# An antibody against the acidic and hydrophobic surfaces of a DUF1902 protein

The site on this bacterial DUF1902 domain-containing protein poses a mixed chemical problem. Acidic D13, E15 and E32 need polar partners if they are to be buried, while nearby I30, L46 and L50 offer hydrocarbon, and the loop around G28 exposes backbone. Every structure and outcome here is a computational prediction, with nothing measured.

Target: MLSKDIRVEAFWDEEAQVWVASSDDVPGLITEADTMEHLMKKLKILIPELLQANGLLDEPGAVDIPIHLLGQWQEVIKTKSRNG

Starting antibody Fv: VH: EVQLVESGPALVKPTQTLTLTCSFSGFSLSTSFAGVSWIRQPPGKALEWLALINANKITEYITYSSSLKTRLTISKDTSKSQVVLTMTNMDPVDTATYYCARTLEGTSWSNVDFGLWGRGTLVTVSS VL: QPVLTQPPSASGTPGQRVTISCSGSSSNIGKSSFSWYQQVPGTAPKLLIYGNDKRPSGVPDRFSGSKSATSASLAISGLQSEDEADYYCAASRRRGRIRAVFGGGTKLTVL

Predicted structure:
């Protein structure tokens, strides 16, 4: 039985133009997608498989898996001097 | 016993493509959550990380050094217990000892804890 | 600008405590944990510390690690002549894709 919600962190990679997701609660989880929607679709498949492979699910198909997905985007907004 | 062994040419001419193979035993890529990386060290200089590939089939993930990514390809063959690195357009500055290394089992992918290293293979790039 | 900065050298006498620093930045390292490696000349690196402060089996407890913000420190107490080696810190560069990074290394001389 899971002791708390699964926490997934996603960071935007500006160079690669993808969200990259990982989780300390799901050993082996690393995946990426160009949008958060596509990322969530991947996570819905990968998280149950990885939890089961790690022996972290009590019974197959008997338990909903609550997750929290936190997205982080860091950027510098540059301002220009007015030219006139 | 768990082991990694690097193999490949000792001498490469400039512009040629280098192919290195990391052969491992004592663990299975199909059941491991470890990552396998290539790391190089020019003579008398610091370690430089090159690439990482996951060791399992559930999450197929590959990442490269930003400065070298256009020259690098990493792949795995779980049936042969091998990870392969190719590096194109070799130059004398690429002369280094090349290591393969595996992350600790059971650690998060976000940690790069290289617990097991091969002995390394020296690659000299010279005309 | 190197992502992880280490002093190029350190020294101590047998029995002393020596520390080696490893400085990163929040924009490049974030929440990553640090690892430390010992490399005796002519050999492959060996993992000394992972997860900021954990020792793998077989590493003596006179080696210890710590983290403060985006910087890390390796401490060696009871310095011995066999500790003379190169020491590297490493972390994952955390701005999206996971990219390992090593510090420039510190050459420890035992006087």
């Amino acid at each position: 039985m899971l002791s708390k919600d699964i926490r997934v962190e996603a960071f935007w990679d500006e160079e690669a133009q993808v969200w990259v997701a990982s989780s300390d609660d799901v050993p082996g989880l690393i995946t990426e997608a160009d949008t958060m929607e596509h990322l969530m679709k991947k996570l819905k498949i990968l998280i149950p498989e990885l939890l089961q492979a790690n022996g972290l699910l009590d019974e197959p198909g008997a338990v909903d898996i609550p997750i929290h997905l936190l997205g982080q985007w860091q950027e510098v907004i540059k301002t220009k001097s007015r030219n006139g | 016993e768990v082991q990694l062994v690097e193999s490949g040419p000792a001498l490469v001419k400039p512009t040629q493509t280098l192919t290195l193979t990391c052969s491992f035993s004592g663990f299975s890529l199909s059941t491991s959550f470890a990552g396998v990386s290539w790391i190089r060290q020019p003579p008398g200089k610091a370690l430089e990380w090159l690439a990482l590939i996951n060791a399992n089939k559930i999450t197929e993930y590959i990442t490269y050094s930003s400065s070298l990514k256009t020259r690098l390809t990493i792949s795995k063959d779980t049936s042969k217990s091998q990870v392969v690195l190719t590096m194109t357009n070799m130059d004398p500055v690429d002369t280094a000892t090349y290591y393969c290394a595996r992350t600790l089992e059971g650690t998060s992918w976000s940690n790069v804890d290289f617990g097991l290293w091969g002995r390394g293979t020296l690659v000299t790039v010279s005309s | 600008q190197p992502v992880l900065t280490q002093p190029p050298s350190a020294s101590g006498t047998p029995g002393q405590r020596v520390t080696i620093s490893c400085s990163g930045s929040s924009s490049n390292i974030g929440k990553s944990s640090f690892s430390w490696y010992q490399q005796v000349p002519g050999t492959a690196p060996k993992l000394l510390i992972y997860g900021n402060d954990k020792r793998p089996s077989g590493v003596p407890d006179r080696f210890s690690g710590s983290k403060s913000a985006t910087s890390a420190s390796l401490a060696i107490s009871g310095l011995q002549s066999e500790d003379e080696a190169d020491y590297y810190c490493a972390a994952s560069r955390r701005r999206g894709r996971i990219r390992a990074v090593f510090g420039g290394g510190t050459k420890l001389t035992v006087l």

H: and L: mark the heavy and light chains, and target residues have no prefix. Numbering is sequential along each chain. The starting design is the first running best.

## Step 1: H:Y61R/L:K31R/L:R94E

H:Y61 packs on I30 and hydrogen-bonds to E32, L:K31 pairs with E9, and L:R94 grazes F11. With these swapped, the modelled interface deteriorates sharply. No reliable pose emerges, although arginine might seem a natural partner for E32. Losing the ring may matter, as may adding glutamate near an acidic surface.

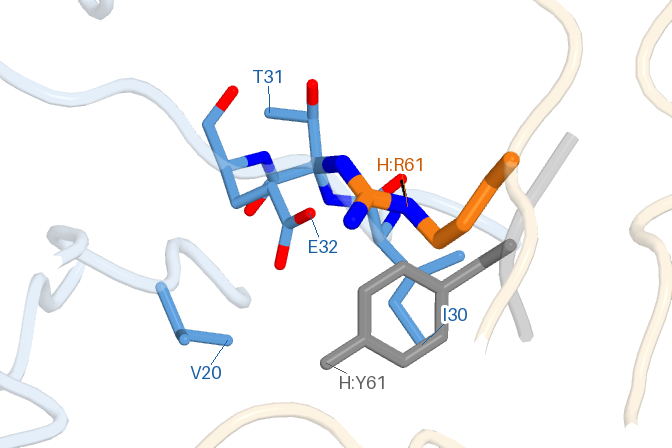
H:Y61R beside I30 and E32, with the old side chain gray, the new one orange and target residues blue. In every panel, a dashed line is a polar contact in that particular model; the text goes by what most predictions agree on, which may be fewer bonds.

## Step 2: H:S32G/H:N54F/H:T59L/L:R95N

H:T59 hydrogen-bonds to the G28 backbone and touches L50, L:R95 brushes D13 and Q74, and H:S32 and H:N54 have no steady partners. The variant is predicted to bind better and becomes the running best.

H:L59 now packs on I30 and L46, and L:N95 lies against F11 and hydrogen-bonds to Q74. H:F33 also reaches P27, while H:G32 and H:F54 make no lasting contact. Leucine plausibly suits the hydrophobic patch, but the credit cannot be divided.

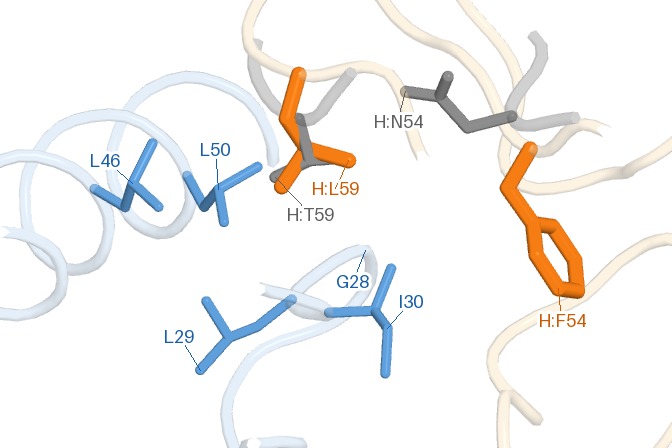
H:T59L and H:N54F near G28, I30, L46 and L50.

## Step 3: H:I58R/H:W109V/L:R97E/L:R99G

H:I58 rests on E49 and L50, and H:W109 on G28. L:R97 touches A16, hydrogen-bonds through its backbone to D13 and pairs with E32, while L:R99 pairs with D13 and E15. Replacing them brings a large predicted loss and no dependable pose. Removing both arginines and facing E32 with glutamate probably spoils the charge match.

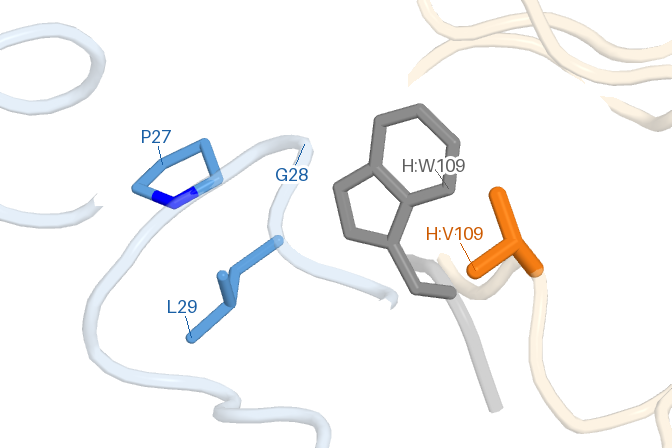
H:W109V, laid onto the earlier pose, beside P27, G28 and L29.

## Step 4: H:Y61V/L:R97Y/L:R99N

These swaps replace the ring on I30 and E32 and both arginines at the acidic patch. The result is expected to be a much weaker binder.

The antibody docks differently: H:V61 keeps I30, but L:Y97 moves to L29, L46, E49 and L50, and L:N99 to L50. The salt bridges may have been setting the orientation.

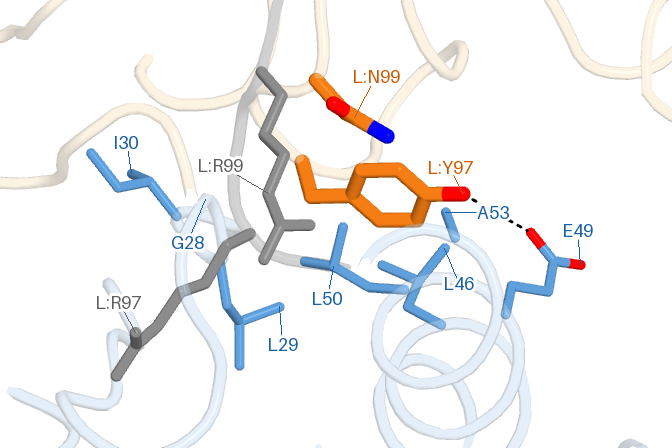
L:R97Y and L:R99N near L46, E49 and L50, with the old binder laid onto the new pose.

## Step 5: H:F33M/H:N56K/L:R94L

H:F33 covers P27, G28 and N54. H:N56 only skims G28 and L50, as L:R94 does E9, F11 and D24. A large predicted loss follows, with no settled pose. Lysine may fit poorly beside G28, but the old contacts do not explain so steep a fall.

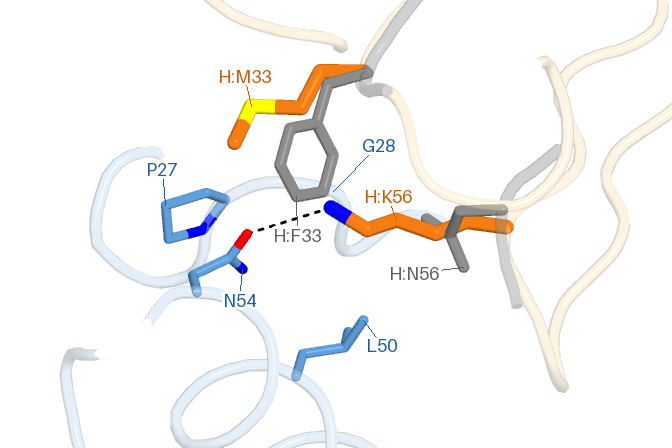
H:F33M and H:N56K around P27, G28, L50 and N54.

## Step 6: H:I58Y/H:L59I/H:Y61S

These CDR-H2 residues form a strip, H:I58 on E49 and L50, H:L59 on I30 and L46, and H:Y61 on I30 and E32. The variant is predicted to bind far worse and cannot be placed reliably. Adding bulk at one end and removing it at the other probably ruins the fit.

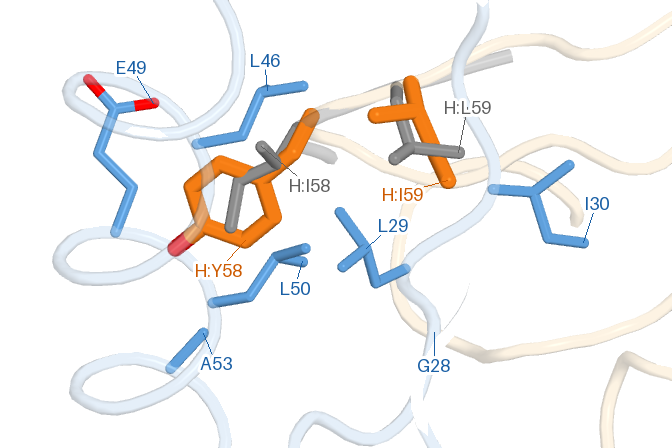
H:I58Y and H:L59I against I30, L46, E49 and L50.

## Step 7: H:F33N/H:I58V/H:L59Y/L:R94K

Here the swaps take the ring over P27, G28 and N54, the aliphatic pair on the helix and I30, and the loosely engaged L:R94. The modelled interface deteriorates.

H:Y59 hydrogen-bonds to the backbone of G28 and I30, and H:V58 keeps E49 and L50. However, H:N33 and L:K94 make only glancing contact, and H:K69 loses its salt bridge to E15. New hydrogen bonds need not repay losses elsewhere.

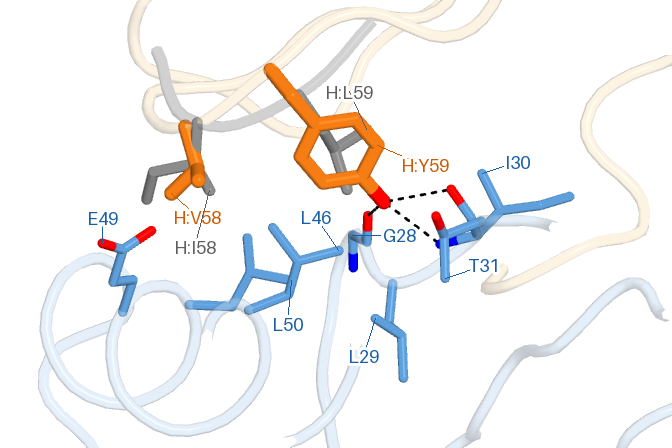
H:L59Y and H:I58V near G28, I30, E49 and L50.

## Step 8: H:F33T/H:I58M/H:Y61F/L:R97V

The outgoing residues span the site, H:F33 at the G28 loop, H:I58 at the helix, and H:Y61 and L:R97 at E32. The predicted loss is large, and the pose is unresolved. Neither phenylalanine nor valine offers E32 a polar group, which is one likely cost.

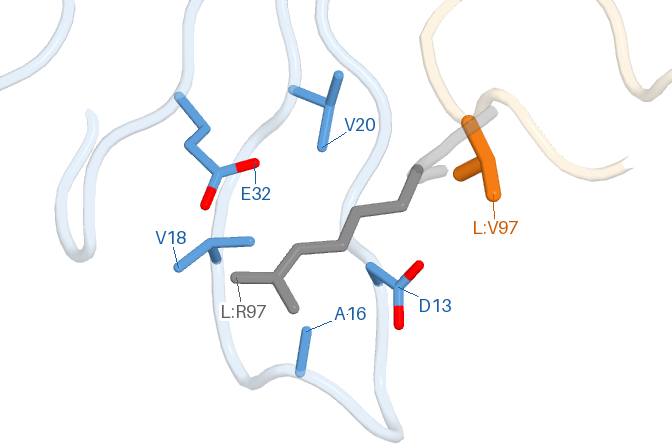
L:R97V, laid onto the earlier pose, near D13, A16 and E32.

## Step 9: H:Y61N/L:R94I/L:G96N

H:Y61 sits on I30 and E32, whereas L:R94 and L:G96 merely brush the strands around F11. This design is expected to bind much more weakly, and no credible pose appears. Besides losing the ring, it may lack a loop conformation that glycine allows.

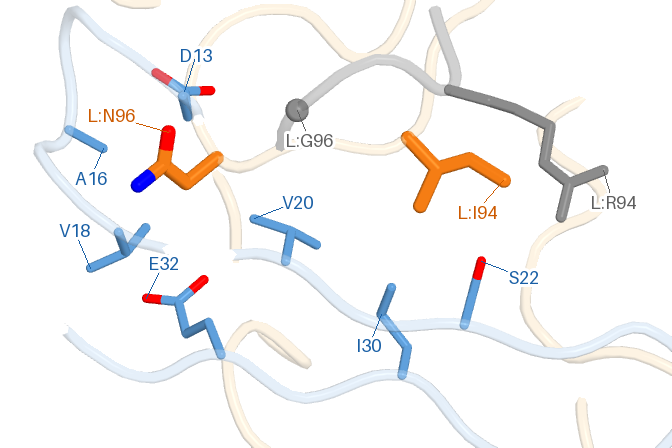
L:G96N and L:R94I, laid onto the earlier pose, near D13, V20 and S22.

## Step 10: H:L59N/H:Y61H/L:G96Q

H:L59 and H:Y61 flank I30, and L:G96 lies close to F11, D13 and V20. Swapping them gives a large predicted loss without a trustworthy pose. More polar side chains presumably cover I30 and L46 poorly.

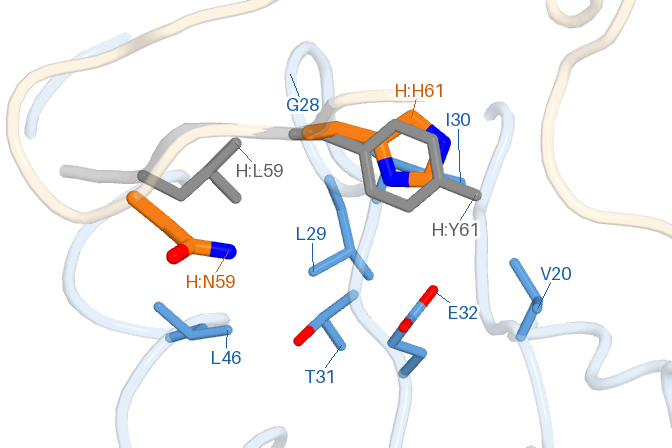
H:L59N and H:Y61H, laid onto the earlier pose, near I30, E32 and L46.

## Step 11: H:T31S/H:F33N/L:K31N

H:F33 packs on P27, G28 and N54, L:K31 now only grazes Q72 and Q74, and H:T31 has no steady contact. The modelled interface improves, giving a new running best.

H:N33 packs on G28 and hydrogen-bonds to N54, while H:S31 stays clear and L:N31 skims Q74. The amide pairing may help, but the same H:F33N appeared in the loss at step 7, so its value is uncertain.

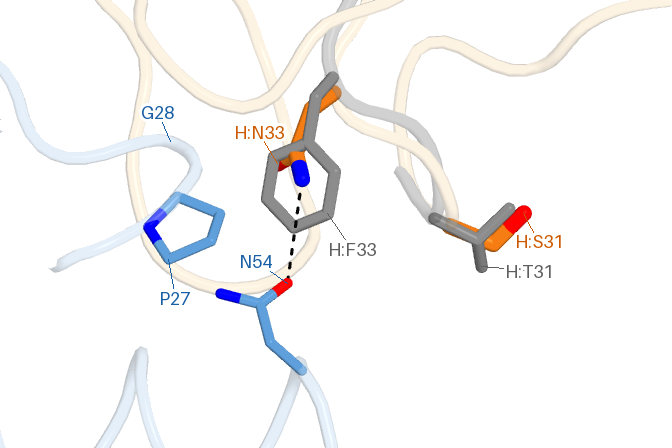
H:F33N and H:T31S near P27, G28 and N54.

## Step 12: H:I58L/H:S108R/H:W109G/L:R94T

H:I58 touches E49, L50 and A53, H:S108 hydrogen-bonds to D24, H:W109 covers G28 and I30, and L:R94 skims F11 and S22. The variant is predicted to bind far worse.

H:R108 forms a salt bridge with D24, but H:G109 hardly reaches I30 and H:L58 drops A53. The ion pair apparently cannot make up for the lost packing.

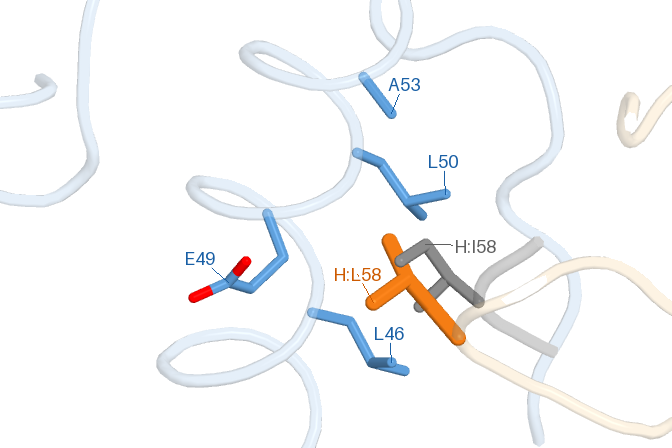
H:I58L against L46, E49, L50 and A53.

## Step 13: H:N56M/H:L59I/L:R99H

H:N56 now hydrogen-bonds to the G28 backbone, H:L59 packs on I30 and L46, and L:R99 pairs with D13 and E15. The modelled interface deteriorates greatly.

H:M56 merely rests on G28, H:I59 trades I30 for L50, and L:H99 disengages. L:R93 picks up D13, seemingly too little compensation.

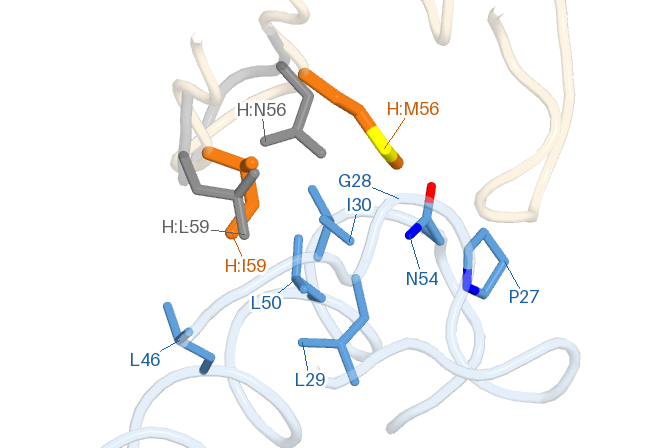
H:L59I and H:N56M near G28, I30, L46 and L50.

## Step 14: H:S110G/L:R94V/L:R99K

H:S110 and L:R94 lightly touch S22, the latter also F11, while L:R99 holds D13 and E15. The outcome is a large predicted loss.

L:K99 keeps the charge yet finds no steady partner, and neighbouring L:R97 loses D13, A16 and E32. The reach and forked hydrogen bonding of arginine may matter here, although L:R94V could also disturb the loop.

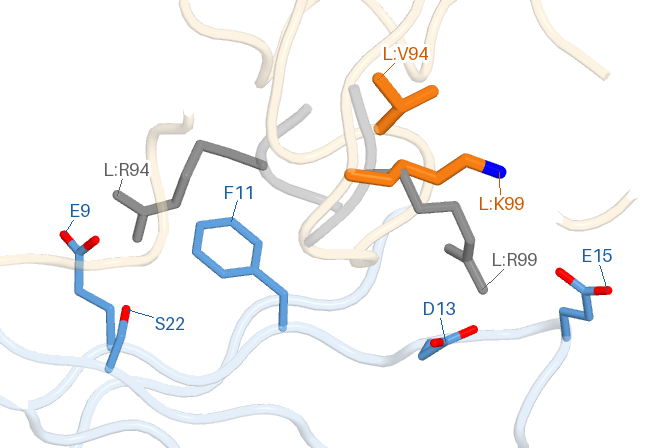
L:R99K and L:R94V near F11, D13, E15 and S22.

## Step 15: H:L59I/H:Y61V/H:S110T

H:L59 lies on I30 and L46, H:Y61 on I30 with a hydrogen bond to E32, and H:S110 just reaches S22. A weaker binder is expected from these swaps.

H:I59 spreads onto L29 and L50, but H:V61 cannot bond to E32, H:T110 disengages and H:I58 loses E49. Broader hydrophobic contact seems not to offset this.

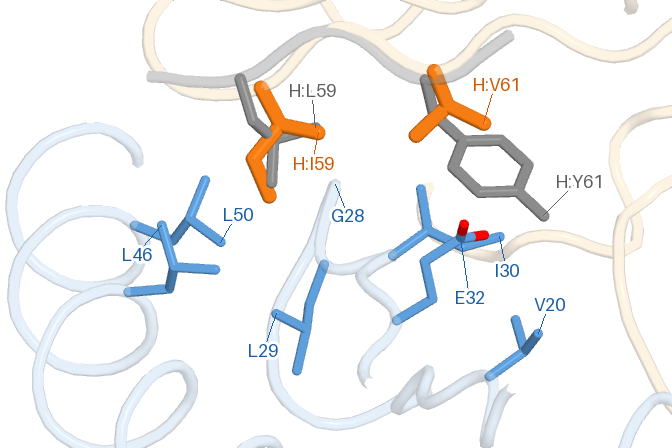
H:L59I and H:Y61V near I30, E32, L46 and L50.

## Step 16: H:W109P/H:S110K/L:A100V

H:W109 packs on G28 and I30, H:S110 grazes S22, and L:A100 has no steady partner. The swaps yield a predicted gain and are carried forward as the running best.

H:P109 fits against G28, L29 and I30, H:K110 packs on S22 and I30, and L:V100 stays clear. H:Y61 adds T31 and L:R93 pairs with D13, though the H:N33 bond to N54 and the H:K69 bridge to E15 disappear. Proline may stiffen CDR-H3 while keeping a nonpolar face, and the lysine stem may extend that cover.

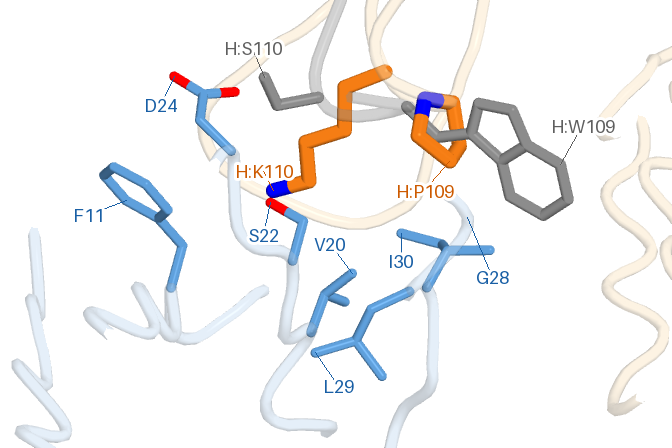
H:W109P and H:S110K against S22, G28, L29 and I30.

## Step 17: H:N33I/H:I58S/H:K110Q/L:R93P

H:N33 now only skims P27, G28 and N54. H:I58 packs on E49, L50 and A53, H:K110 on S22 and I30, and L:R93 pairs with D13. This variant is predicted to bind worse.

H:Q110 keeps the same partners and H:I33 finds A53. H:S58 exchanges its packing for a hydrogen bond to E49, L:P93 loses D13, and CDR-H2 slips from G28. Those losses probably account for the decline.

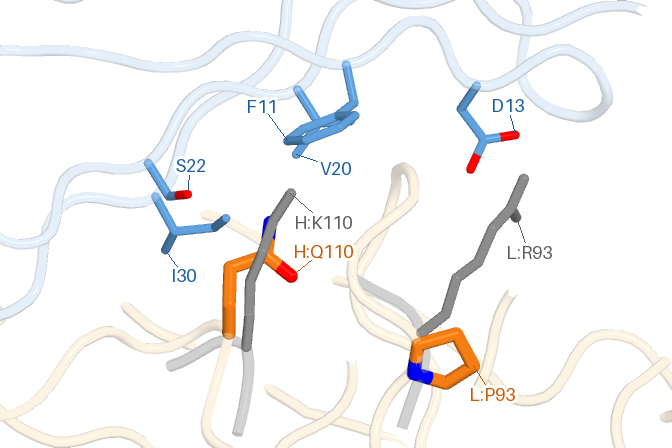
H:K110Q and L:R93P near D13, S22 and I30.

## The final design

The overall best is the step 16 design, which includes the swaps of steps 2 and 11. Its interface is confidently modelled, and it is predicted to bind far better than the start.

Final Fv: VH: EVQLVESGPALVKPTQTLTLTCSFSGFSLSSGNAGVSWIRQPPGKALEWLALIFANKILEYITYSSSLKTRLTISKDTSKSQVVLTMTNMDPVDTATYYCARTLEGTSPKNVDFGLWGRGTLVTVSS VL: QPVLTQPPSASGTPGQRVTISCSGSSSNIGNSSFSWYQQVPGTAPKLLIYGNDKRPSGVPDRFSGSKSATSASLAISGLQSEDEADYYCAASRRNGRIRVVFGGGTKLTVL

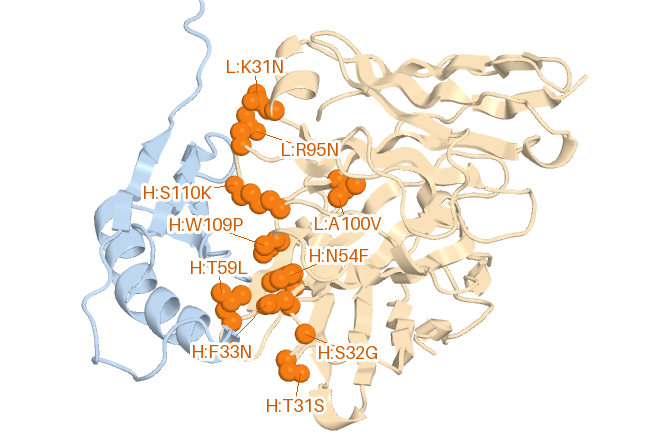
The final complex, target pale blue and binder pale orange, with side chains that differ from the start as orange spheres.

## What this target wants

Because swaps always came in groups, these preferences are inferences. The predictions favor nonpolar cover centred on I30 and extending onto the helix, with isoleucine at H:58, leucine at H:59 and tyrosine at H:61, whose hydroxyl also serves E32. Around G28 they favor H:F54, the backbone-binding H:N56, and H:P109 beside H:K110.

On the light chain, they favor arginines at L:93, L:97 and L:99 facing D13, E32 and E15 respectively, with L:I98 on I30 and asparagines at L:31 and L:95 bonding to Q74.

They argue against removing those arginines, even for lysine at L:99, replacing H:Y61, or trading hydrophobic packing for an isolated polar contact. L:R94 and L:G96 also seem best left alone, since every variant that changed either was a predicted loss despite their faint contacts.